How can a protein grip a surface where oily and aromatic side chains lie among charged groups and polar loops? Covering the oily parts is favorable, but any polar group taken out of water needs a new partner. That is the problem a nanobody faces on this HNH endonuclease 5 domain-containing protein from Leptospira. All structures and binding effects here are predictions and may be mistaken.

Target sequence, possibly one domain of the protein: MKEENDYKPKAHEIYELFNKQDYRCFVTGNKFTKKNVDIGHIIPMSKGGKHEFENLCLFDKAFTGLKRYYTVDEIKEILKEVFTHEQK

Starting nanobody: EVQLQASGGGFVQPGGSLRLSCAASGADFDFLLMGWFRQAPGKEREFVSAILVVSDDEHYYADSVKGRFTISRDNSKNTVYLQMNSLRAEDTATYYCAWLGPDGRGRPKKYWGQGTQVTVSS

Structure prediction before any mutation:
């Protein structure tokens, strides 16, 4: 029986994620300049991602709602569509 | 709260140039896209240009302005520019800056500035 449903990242794992990402947002690649960091899944669980350390990433809280359901590439496309859309 | 201030509009002859600026203040978050829209009298507001703010910024242009307009931003991340060259009468419009960032629930929201008038006299 797999125990990863109870997994909670520890402080040293969060520190390790920051180092892995060179202190950059997983979505934008920009260095974190403010303390607006959130944690989530590289591949969302709704898309088959597992809740485990290897599937965790750190990103700007601006993306919290989107990163719950979408990959980085999907988020970028959604943002471009949201920005350019004008209701007719 | 978040405030966007656009400036740099004016009167110019066809073939001339203008540079628009838009500065943001009052945000406690980083913006995701920065860009420009325009609205001519009697027409719907239309997209002009945008930057997707990533580690290697991506730039987008409406077909009507490609090759004539250039969007850029400063390193402070608080100001976006639109360099408008080879201006034509059909570029006459009120130009609005817009920035995309989170709302209070982490969802994308478009923030608008006041318009700046560009008039290309024929």
């Amino acid at each position: 029986m797999k125990e990863e449903n109870d997994y909670k990242p520890k402080a040293h794992e969060i520190y390790e994620l920051f180092n892995k990402q060179d202190y950059r947002c997983f979505v934008t690649g920009n260095k974190f300049t403010k303390k607006n960091v959130d944690i989530g899944h590289i591949i969302p669980m709704s898309k088959g991602g597992k809740h485990e350390f290897e599937n965790l990433c750190l990103f700007d809280k601006a993306f919290t709602g989107l990163k719950r359901y979408y990959t980085v590439d999907e988020i970028k496309e959604i943002l471009k569509e949201v920005f350019t859309h004008e209701q007719k | 709260e978040v405030q966007l201030q656009a400036s740099g509009g004016g009167f110019v002859q066809p073939g001339g140039s203008l540079r628009l600026s838009c500065a943001a203040s009052g945000a406690d978050f980083d913006f995701l896209l920065m860009g420009w829209f325009r609205q001519a009298p009697g027409k719907e507001r239309e997209f002009v240009s945008a930057i997707l703010v990533v580690s290697d910024d991506e730039h987008y242009y409406a077909d009507s302005v490609k090759g004539r307009f250039t969007i850029s931003r400063d390193n402070s991340k608080n100001t976006v520019y639109l360099q408008m060259n080879s201006l034509r009468a059909e570029d006459t419009a009120t130009y609005y800056c817009a920035w995309l960032g989170p709302d209070g629930r982490g969802r994308p929201k478009k923030y608008w500035g006041q318009g700046t008038q560009v008039t290309v006299s024929s």

Numbering is sequential along each chain, not an antibody scheme. Mutations are always in the binder, in its framework or its three binding loops, CDR1 to CDR3. The starting design is the first running best.

## Trial 1: positions 53 and 106

Q: Val53 in CDR2 grazes the target's Thr28 and Asn30, and Gly106 in CDR3 grazes its Lys61 and Ala62. What happens with isoleucine in place of Val53 and threonine in place of Gly106?

A: The variant scores below the running best. It has no reliable pose, so contacts cannot explain why. Added bulk at either position may be unwelcome.

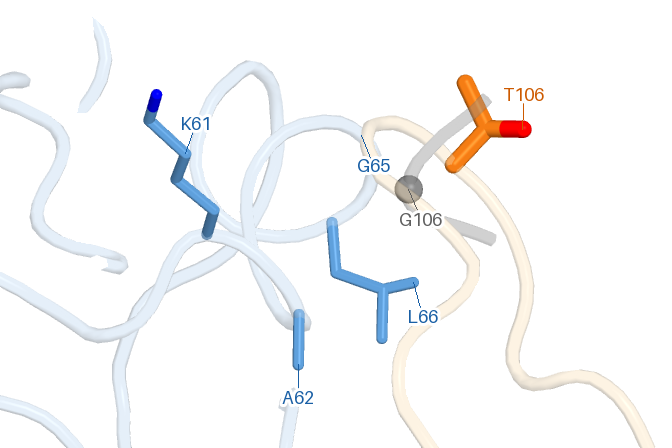
Threonine in place of Gly106, overlaid on the earlier pose near target Lys61 and Ala62, with the old residue gray, the new orange and the target blue. Here and below, any dashes link polar atoms that lie close in one sampled model; the text goes by what most predictions agree on, which may be fewer bonds.

## Trial 2: positions 33 and 55

Q: Leu33 in CDR1 rests against the target's Leu79 and Phe83, while Ser55 in CDR2 lies against its Gly29 and makes backbone hydrogen bonds with its Thr28 and Asn30. How do histidine in place of Leu33 and aspartate in place of Ser55 fare?

A: Predicted affinity falls, and the pose is uncertain. Histidine may suit the oily patch poorly, or aspartate may fit badly against the loop.

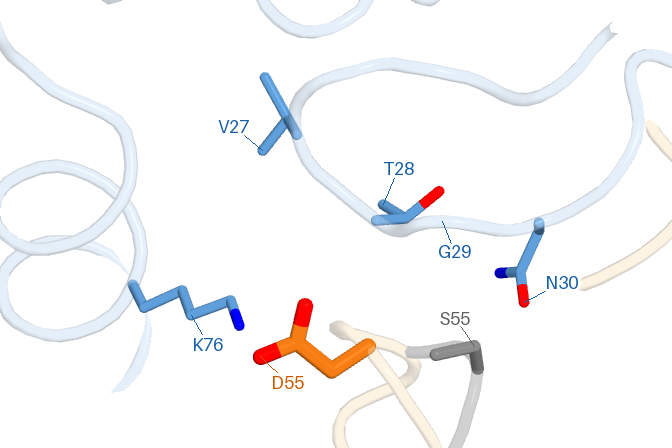
Aspartate in place of Ser55, overlaid on the earlier pose near target Thr28, Gly29 and Asn30.

## Trial 3: positions 30 and 110

Q: Asp30 in CDR1 sits near a like charge, the target's Asp60. Lys110 in CDR3 leans on the target's Phe83 and hydrogen-bonds to the backbone of Phe83 and His85. What about glutamate in place of Asp30 and threonine in place of Lys110?

A: The pair comes out behind in the prediction, with no dependable pose. Glutamate keeps the negative charge, and threonine is probably too short to make lysine's bonds.

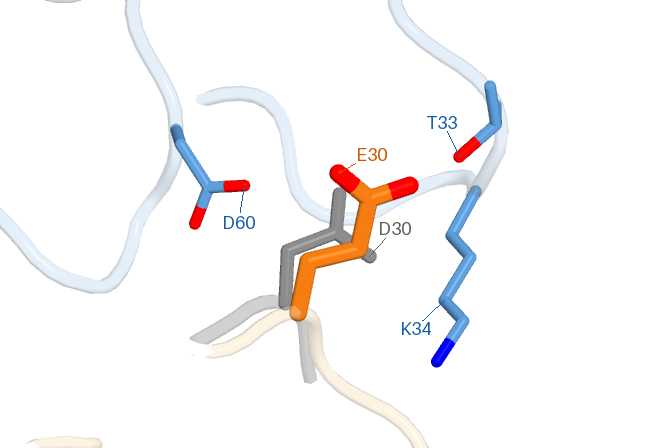
Glutamate in place of Asp30, overlaid on the earlier pose near target Lys34 and Asp60.

## Trial 4: positions 103 and 110

Q: Asp103 in CDR3 has no lasting target contact, whereas Lys110 bonds to the target's backbone. What follows from glutamate in place of Asp103 and glutamine in place of Lys110?

A: The result is inferior by the score, and its placement is unresolved. Losing lysine is the likelier cause, though the mutations are not separated here.

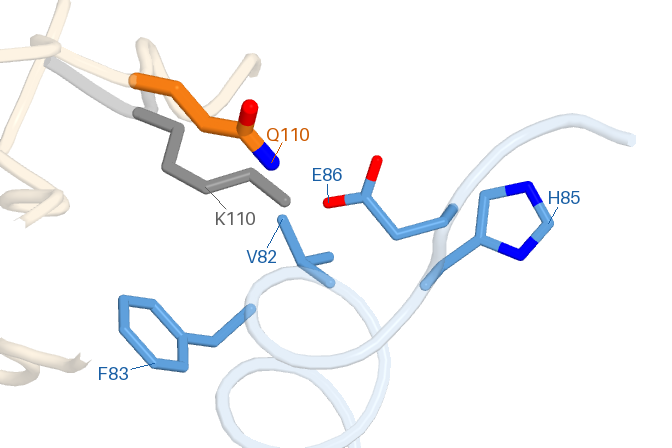
Glutamine in place of Lys110, overlaid on the earlier pose near target Phe83 and His85.

## Trial 5: position 32

Q: Leu32 in CDR1 touches the target's Phe63 and Leu79. What does arginine in place of Leu32 do?

A: Predicted affinity is about unchanged, and the running best stays. Arginine makes no steady contact, but the binder's Phe31 now meets target Phe63, its Asp30 backbone bonds to target Asn30, and its Glu44 pairs with target Lys88. These gains may offset the lost packing.

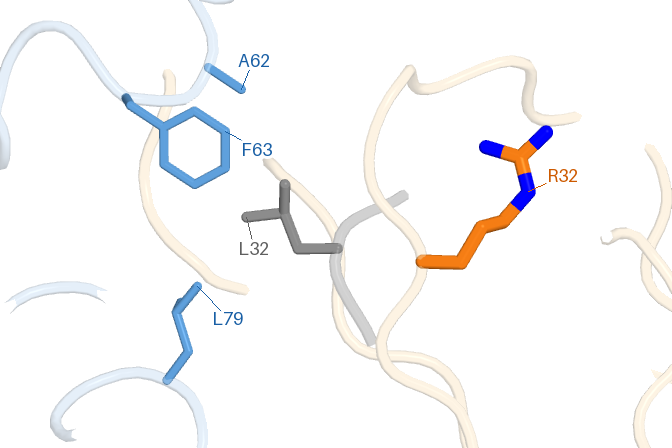
Arginine in place of Leu32, with target Ala62, Phe63 and Leu79.

## Trial 6: position 29

Q: Phe29 in CDR1 only brushes the target's Lys34. How does serine in place of Phe29 compare?

A: It scores about level with the running best and is not kept. The ring seems to contribute little, although no trustworthy pose confirms this.

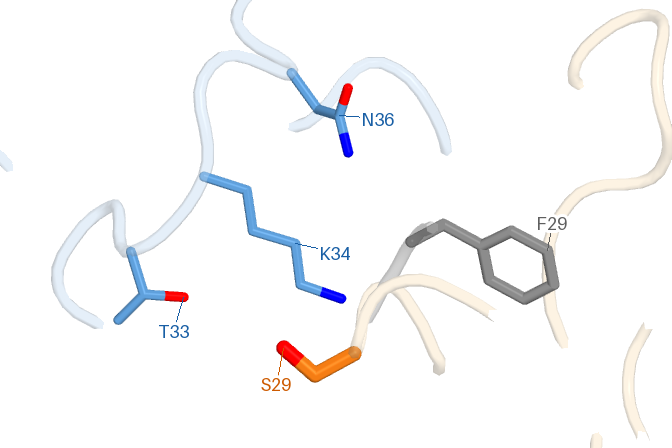
Serine in place of Phe29, overlaid on the earlier pose near target Thr33 and Lys34.

## Trial 7: position 35

Q: Gly35 in CDR1 makes glancing contact with the target's Phe83. What comes of lysine in place of Gly35?

A: The modelled interaction gets weaker, and no clear pose emerges. Glycine may leave room for the target's ring that a long, charged side chain would take away.

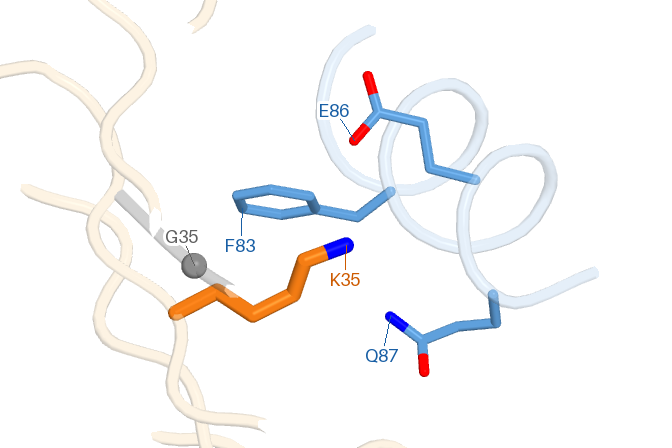
Lysine in place of Gly35, with target Phe83 and Glu86.

## Trial 8: position 108

Q: Pro108 in CDR3 lies against the target's Leu79. What is the effect of phenylalanine in place of Pro108?

A: Predicted affinity rises, and this becomes the running best. The ring keeps contact with Leu79 and also reaches the target's Ala62, Phe63 and Leu66, while the binder's Phe37 gains target Thr84. A larger nonpolar side chain probably covers oily surface that proline leaves open.

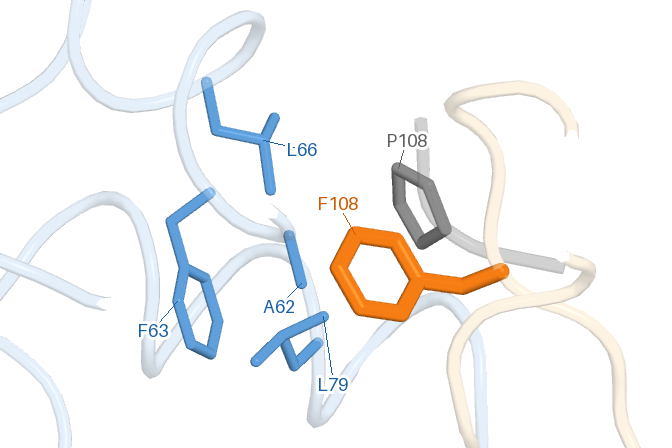
Phenylalanine in place of Pro108, with target Ala62, Phe63, Leu66 and Leu79.

## Trial 9: positions 32 and 58

Q: Leu32 contacts the target's Phe63 and Leu79, and Glu58 in CDR2 forms a salt bridge with its Lys76. What about isoleucine in place of Leu32 and tyrosine in place of Glu58?

A: This variant scores far below the running best and lacks a reliable pose. Since position 32 tolerates arginine in an earlier design, suspicion falls on the lost charge pair, though isoleucine's branching could also matter.

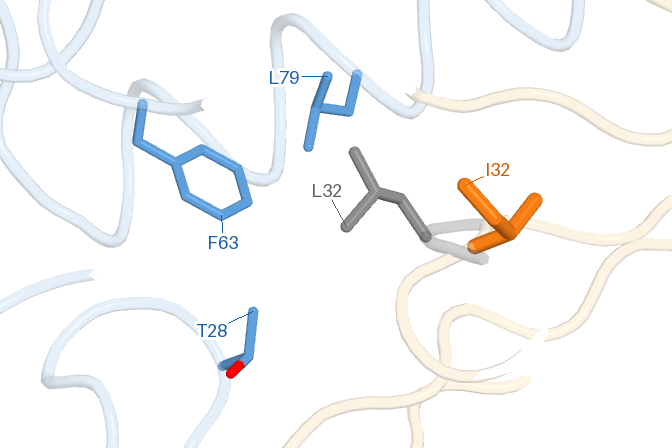
Isoleucine in place of Leu32, overlaid on the earlier pose near target Phe63 and Leu79.

## Trial 10: positions 52 and 108

Q: Leu52 in CDR2 presses on the target's Lys76, and Phe108 spans its Ala62, Phe63, Leu66 and Leu79. How do glycine in place of Leu52 and tyrosine in place of Phe108 perform?

A: They come out behind in the prediction. Glycine loses touch with the target, and tyrosine keeps only Ala62 and Phe63. The binder's Leu32 and Glu58 gain packing, but its Phe37, Arg45 and Ser55 lose contacts. Either a gap at 52 or a hydroxyl on the oily patch could be responsible.

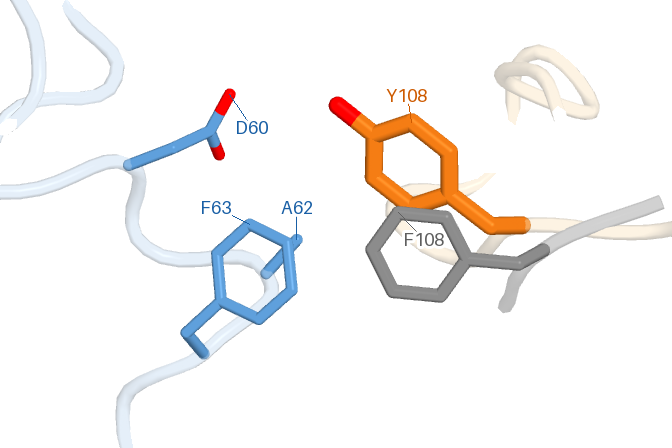
Tyrosine in place of Phe108 near target Ala62 and Phe63, with the old binder overlaid on the new pose.

## Trial 11: positions 50 and 108

Q: Ala50 in CDR2 touches the target's Phe83, and Phe108 covers the patch around its Leu66 and Leu79. What happens with glutamate in place of Ala50 and tryptophan in place of Phe108?

A: Predicted affinity falls, leaving the pose in doubt. Glutamate may bury a charge against Phe83, or tryptophan may be too large.

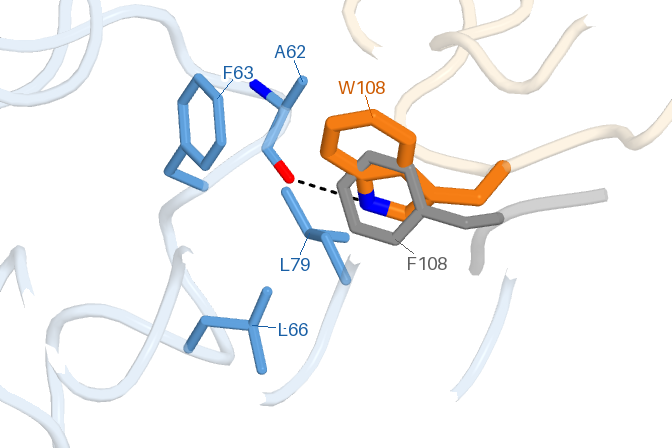
Tryptophan in place of Phe108, with target Ala62, Phe63, Leu66 and Leu79.

## Trial 12: positions 54 and 103

Q: Val54 in CDR2 rests on the target's Thr28, and Asp103 has no steady partner. What do threonine in place of Val54 and glutamate in place of Asp103 bring?

A: The pair is superior by the score, and both mutations join the running best. Threonine still meets Thr28, and glutamate remains free. The backbones of the binder's Val53 and Ser55 gain bonds to target Asn30, while Phe108 loses target Phe63. Threonine, shaped like valine but polar, may suit this loop, though neither mutation is tested alone.

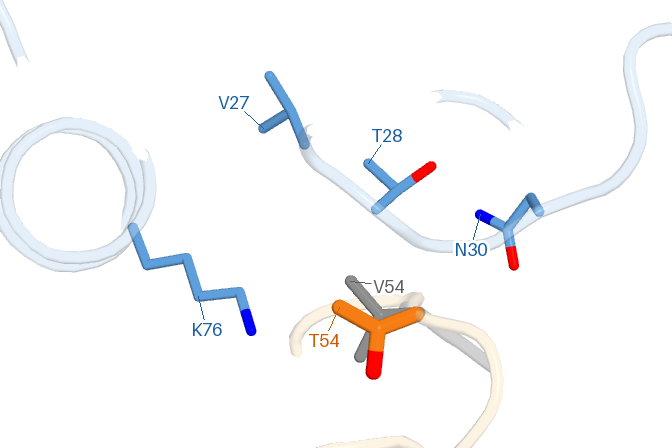
Threonine in place of Val54, with target Thr28 and Asn30.

## Trial 13: position 33

Q: Leu33 sits against the target's Leu79 and Phe83. How does lysine in place of Leu33 fare?

A: The modelled interaction gets much weaker, with no credible pose. Burying a charge between these nonpolar residues is probably costly, which fits the setback involving histidine here.

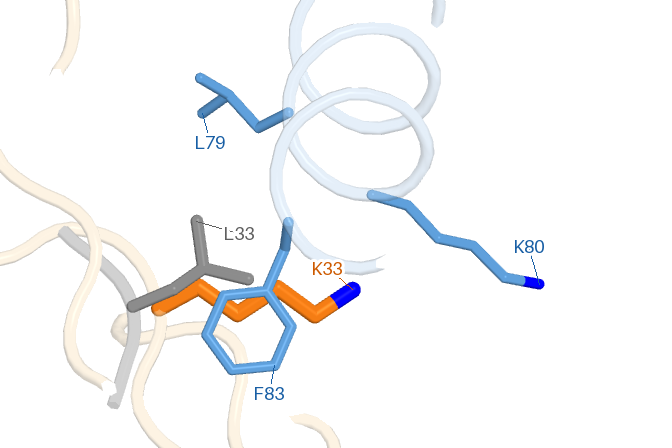
Lysine in place of Leu33, with target Leu79, Lys80 and Phe83.

## Trial 14: positions 53 and 106

Q: Val53 bonds through its backbone to the target's Asn30, and Gly106 skims its Ala62, Gly65 and Leu66. What about arginine in place of both Val53 and Gly106?

A: The variant is inferior by the score. Both arginines only graze the target, and the Asn30 bond disappears. The binder's Leu32 gains target Leu79, but its Asp28 loses a bond to target Lys34 and its Asp30 approaches the like-charged target Asp60. Added bulk may again disturb the fit.

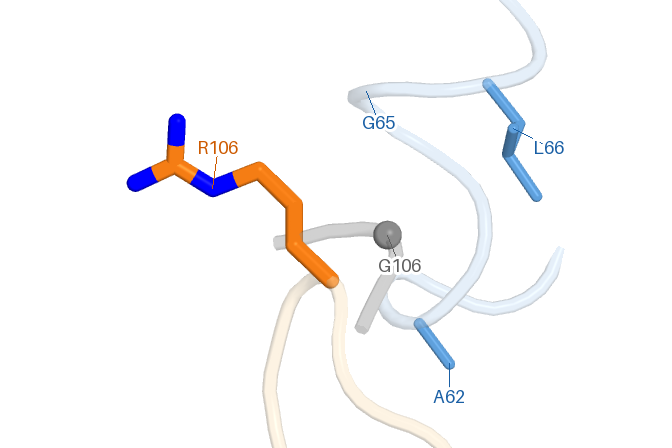
Arginine in place of Gly106, with target Ala62, Gly65 and Leu66.

## Trial 15: position 55

Q: Ser55 lies on the target's Gly29, with backbone bonds to its Thr28 and Asn30. What changes with asparagine in place of Ser55?

A: Predicted affinity falls. Asparagine keeps the Gly29 contact but loses those bonds, and Val53 loses its bond too, although Phe108 regains target Phe63. Like aspartate, it may be too large to let the backbones meet.

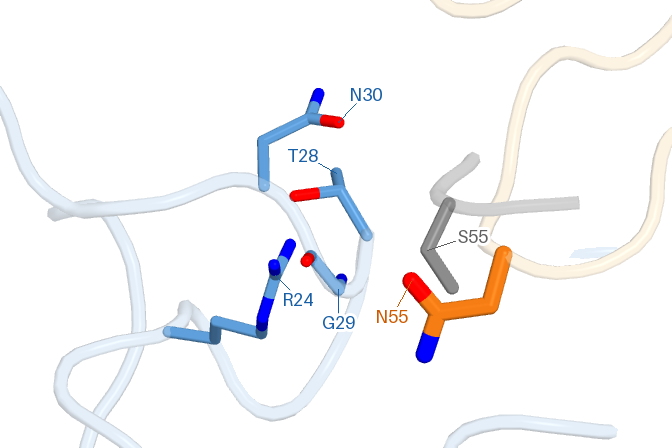
Asparagine in place of Ser55, with target Thr28, Gly29 and Asn30.

## Trial 16: positions 32 and 35

Q: Leu32 touches the target's Phe63, and Gly35 just reaches its Phe83. What results from tyrosine in place of both Leu32 and Gly35?

A: The design comes out far behind in the prediction, without a settled pose. Crowding at 35 would fit the lysine result, but the tyrosine at 32 may contribute.

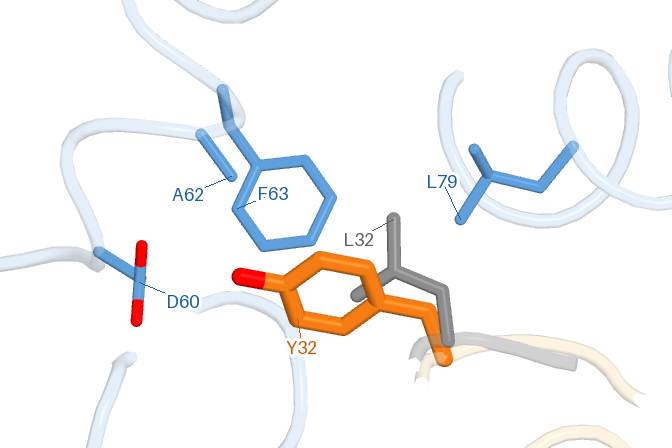
Tyrosine in place of Leu32, overlaid on the earlier pose near target Phe63 and Leu79.

## Trial 17: position 110

Q: Lys110 leans on the target's Phe83 and bonds to the backbone of Phe83 and His85. What does glutamine in place of Lys110 do on its own?

A: It scores below the running best. Glutamine keeps the Phe83 contacts but loses the His85 bond. Lysine's reach and charge probably suit the backbone carbonyls at this helix end, consistent with both earlier replacements.

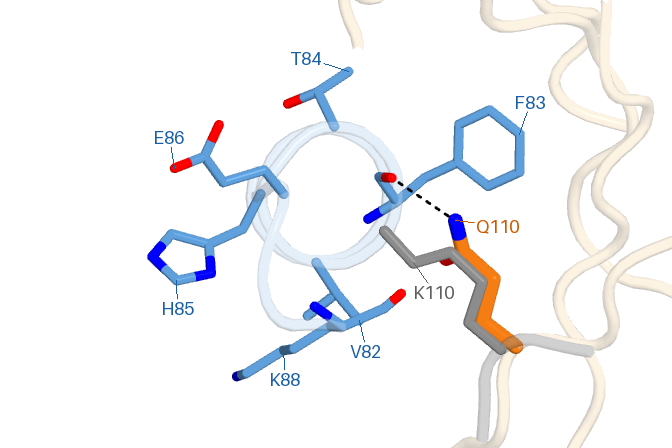
Glutamine in place of Lys110, with target Phe83 and His85.

## Trial 18: positions 28 and 33

Q: Asp28 in CDR1 bonds through its backbone to the target's Lys34, and Leu33 contacts its Leu79 and Phe83. How do serine in place of Asp28 and tyrosine in place of Leu33 compare?

A: The modelled interaction gets weaker. Tyrosine keeps leucine's partners, adds target Lys80 and bonds to the backbone of target Lys76, and the binder's Leu32, Leu100 and Phe108 gain packing. Yet serine loses Lys34, and Val53 loses target Asn30. These lost loop bonds may outweigh the gains.

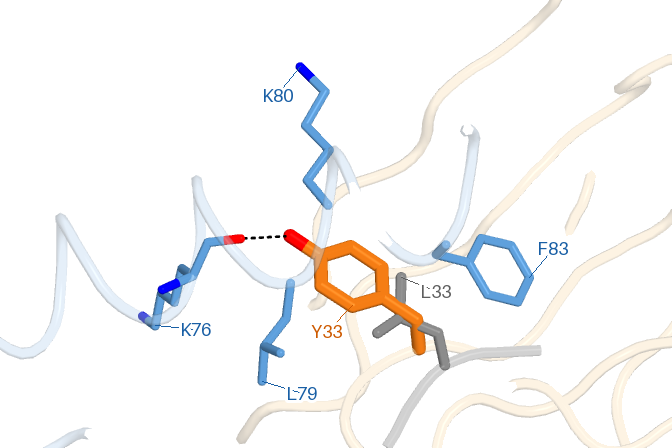
Tyrosine in place of Leu33, with target Lys76, Leu79, Lys80 and Phe83.

## Trial 19: positions 50 and 56

Q: Ala50 touches the target's Phe83, while Asp56 in CDR2 has no stable contact. What follows from serine in place of Ala50 and proline in place of Asp56?

A: The pair comes out ahead in the prediction and becomes the running best. Serine still meets Phe83, and proline has no steady partner, but the Ser55 side chain gains hydrogen bonds to target Asn30 and the backbone of target Gly29. Proline may steady CDR2, though serine's share is unknown.

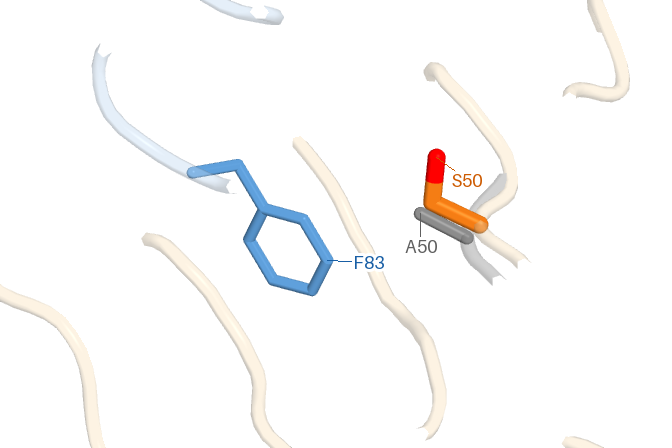
Serine in place of Ala50, with target Phe83.

## What this target wants

The best design overall scores far above the start and has a confidently modelled interface. It carries Ser50, Thr54, Pro56, Glu103 and Phe108.

Final nanobody: EVQLQASGGGFVQPGGSLRLSCAASGADFDFLLMGWFRQAPGKEREFVSSILVTSPDEHYYADSVKGRFTISRDNSKNTVYLQMNSLRAEDTATYYCAWLGPEGRGRFKKYWGQGTQVTVSS

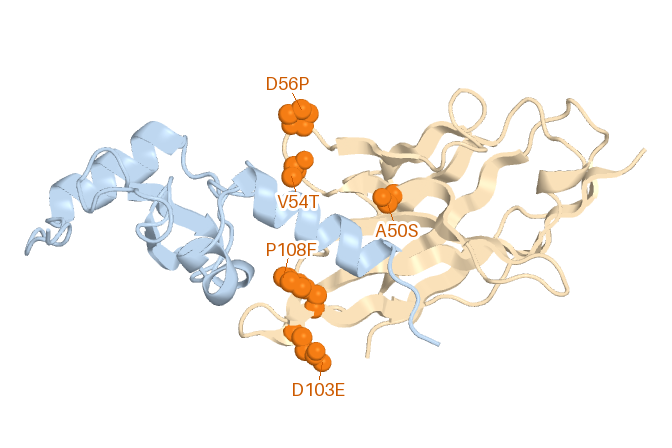
The whole final complex, with the target pale blue, the binder pale orange and side chains that differ from the start as orange spheres.

The predictions favor a nonpolar core around the target's Phe83 and Leu79, built from the binder's Leu33, Phe37, Phe47, Leu100 and Phe108, the last also reaching target Leu66. Small residues at binder positions 35 and 50 appear to leave room for Phe83.

Around that core, they favor well-placed polar groups. The binder's Lys110 bonds to the target's backbone at Phe83 and His85, and its small Ser55, beside Thr54 and Pro56, holds the target loop from Thr28 to Asn30. Binder Glu58, Arg45 and Glu44 pair with target Lys76, Glu86 and Lys88 respectively, though none is tested alone.

The clearest things to avoid are lysine at 33 or 35, a larger residue at 55, and loss of Lys110. Paired mutations also caution against rings larger than phenylalanine at 108, bulk at 53 and 106, and removing Glu58. Extra packing need not raise predicted affinity when hydrogen bonds are lost alongside it.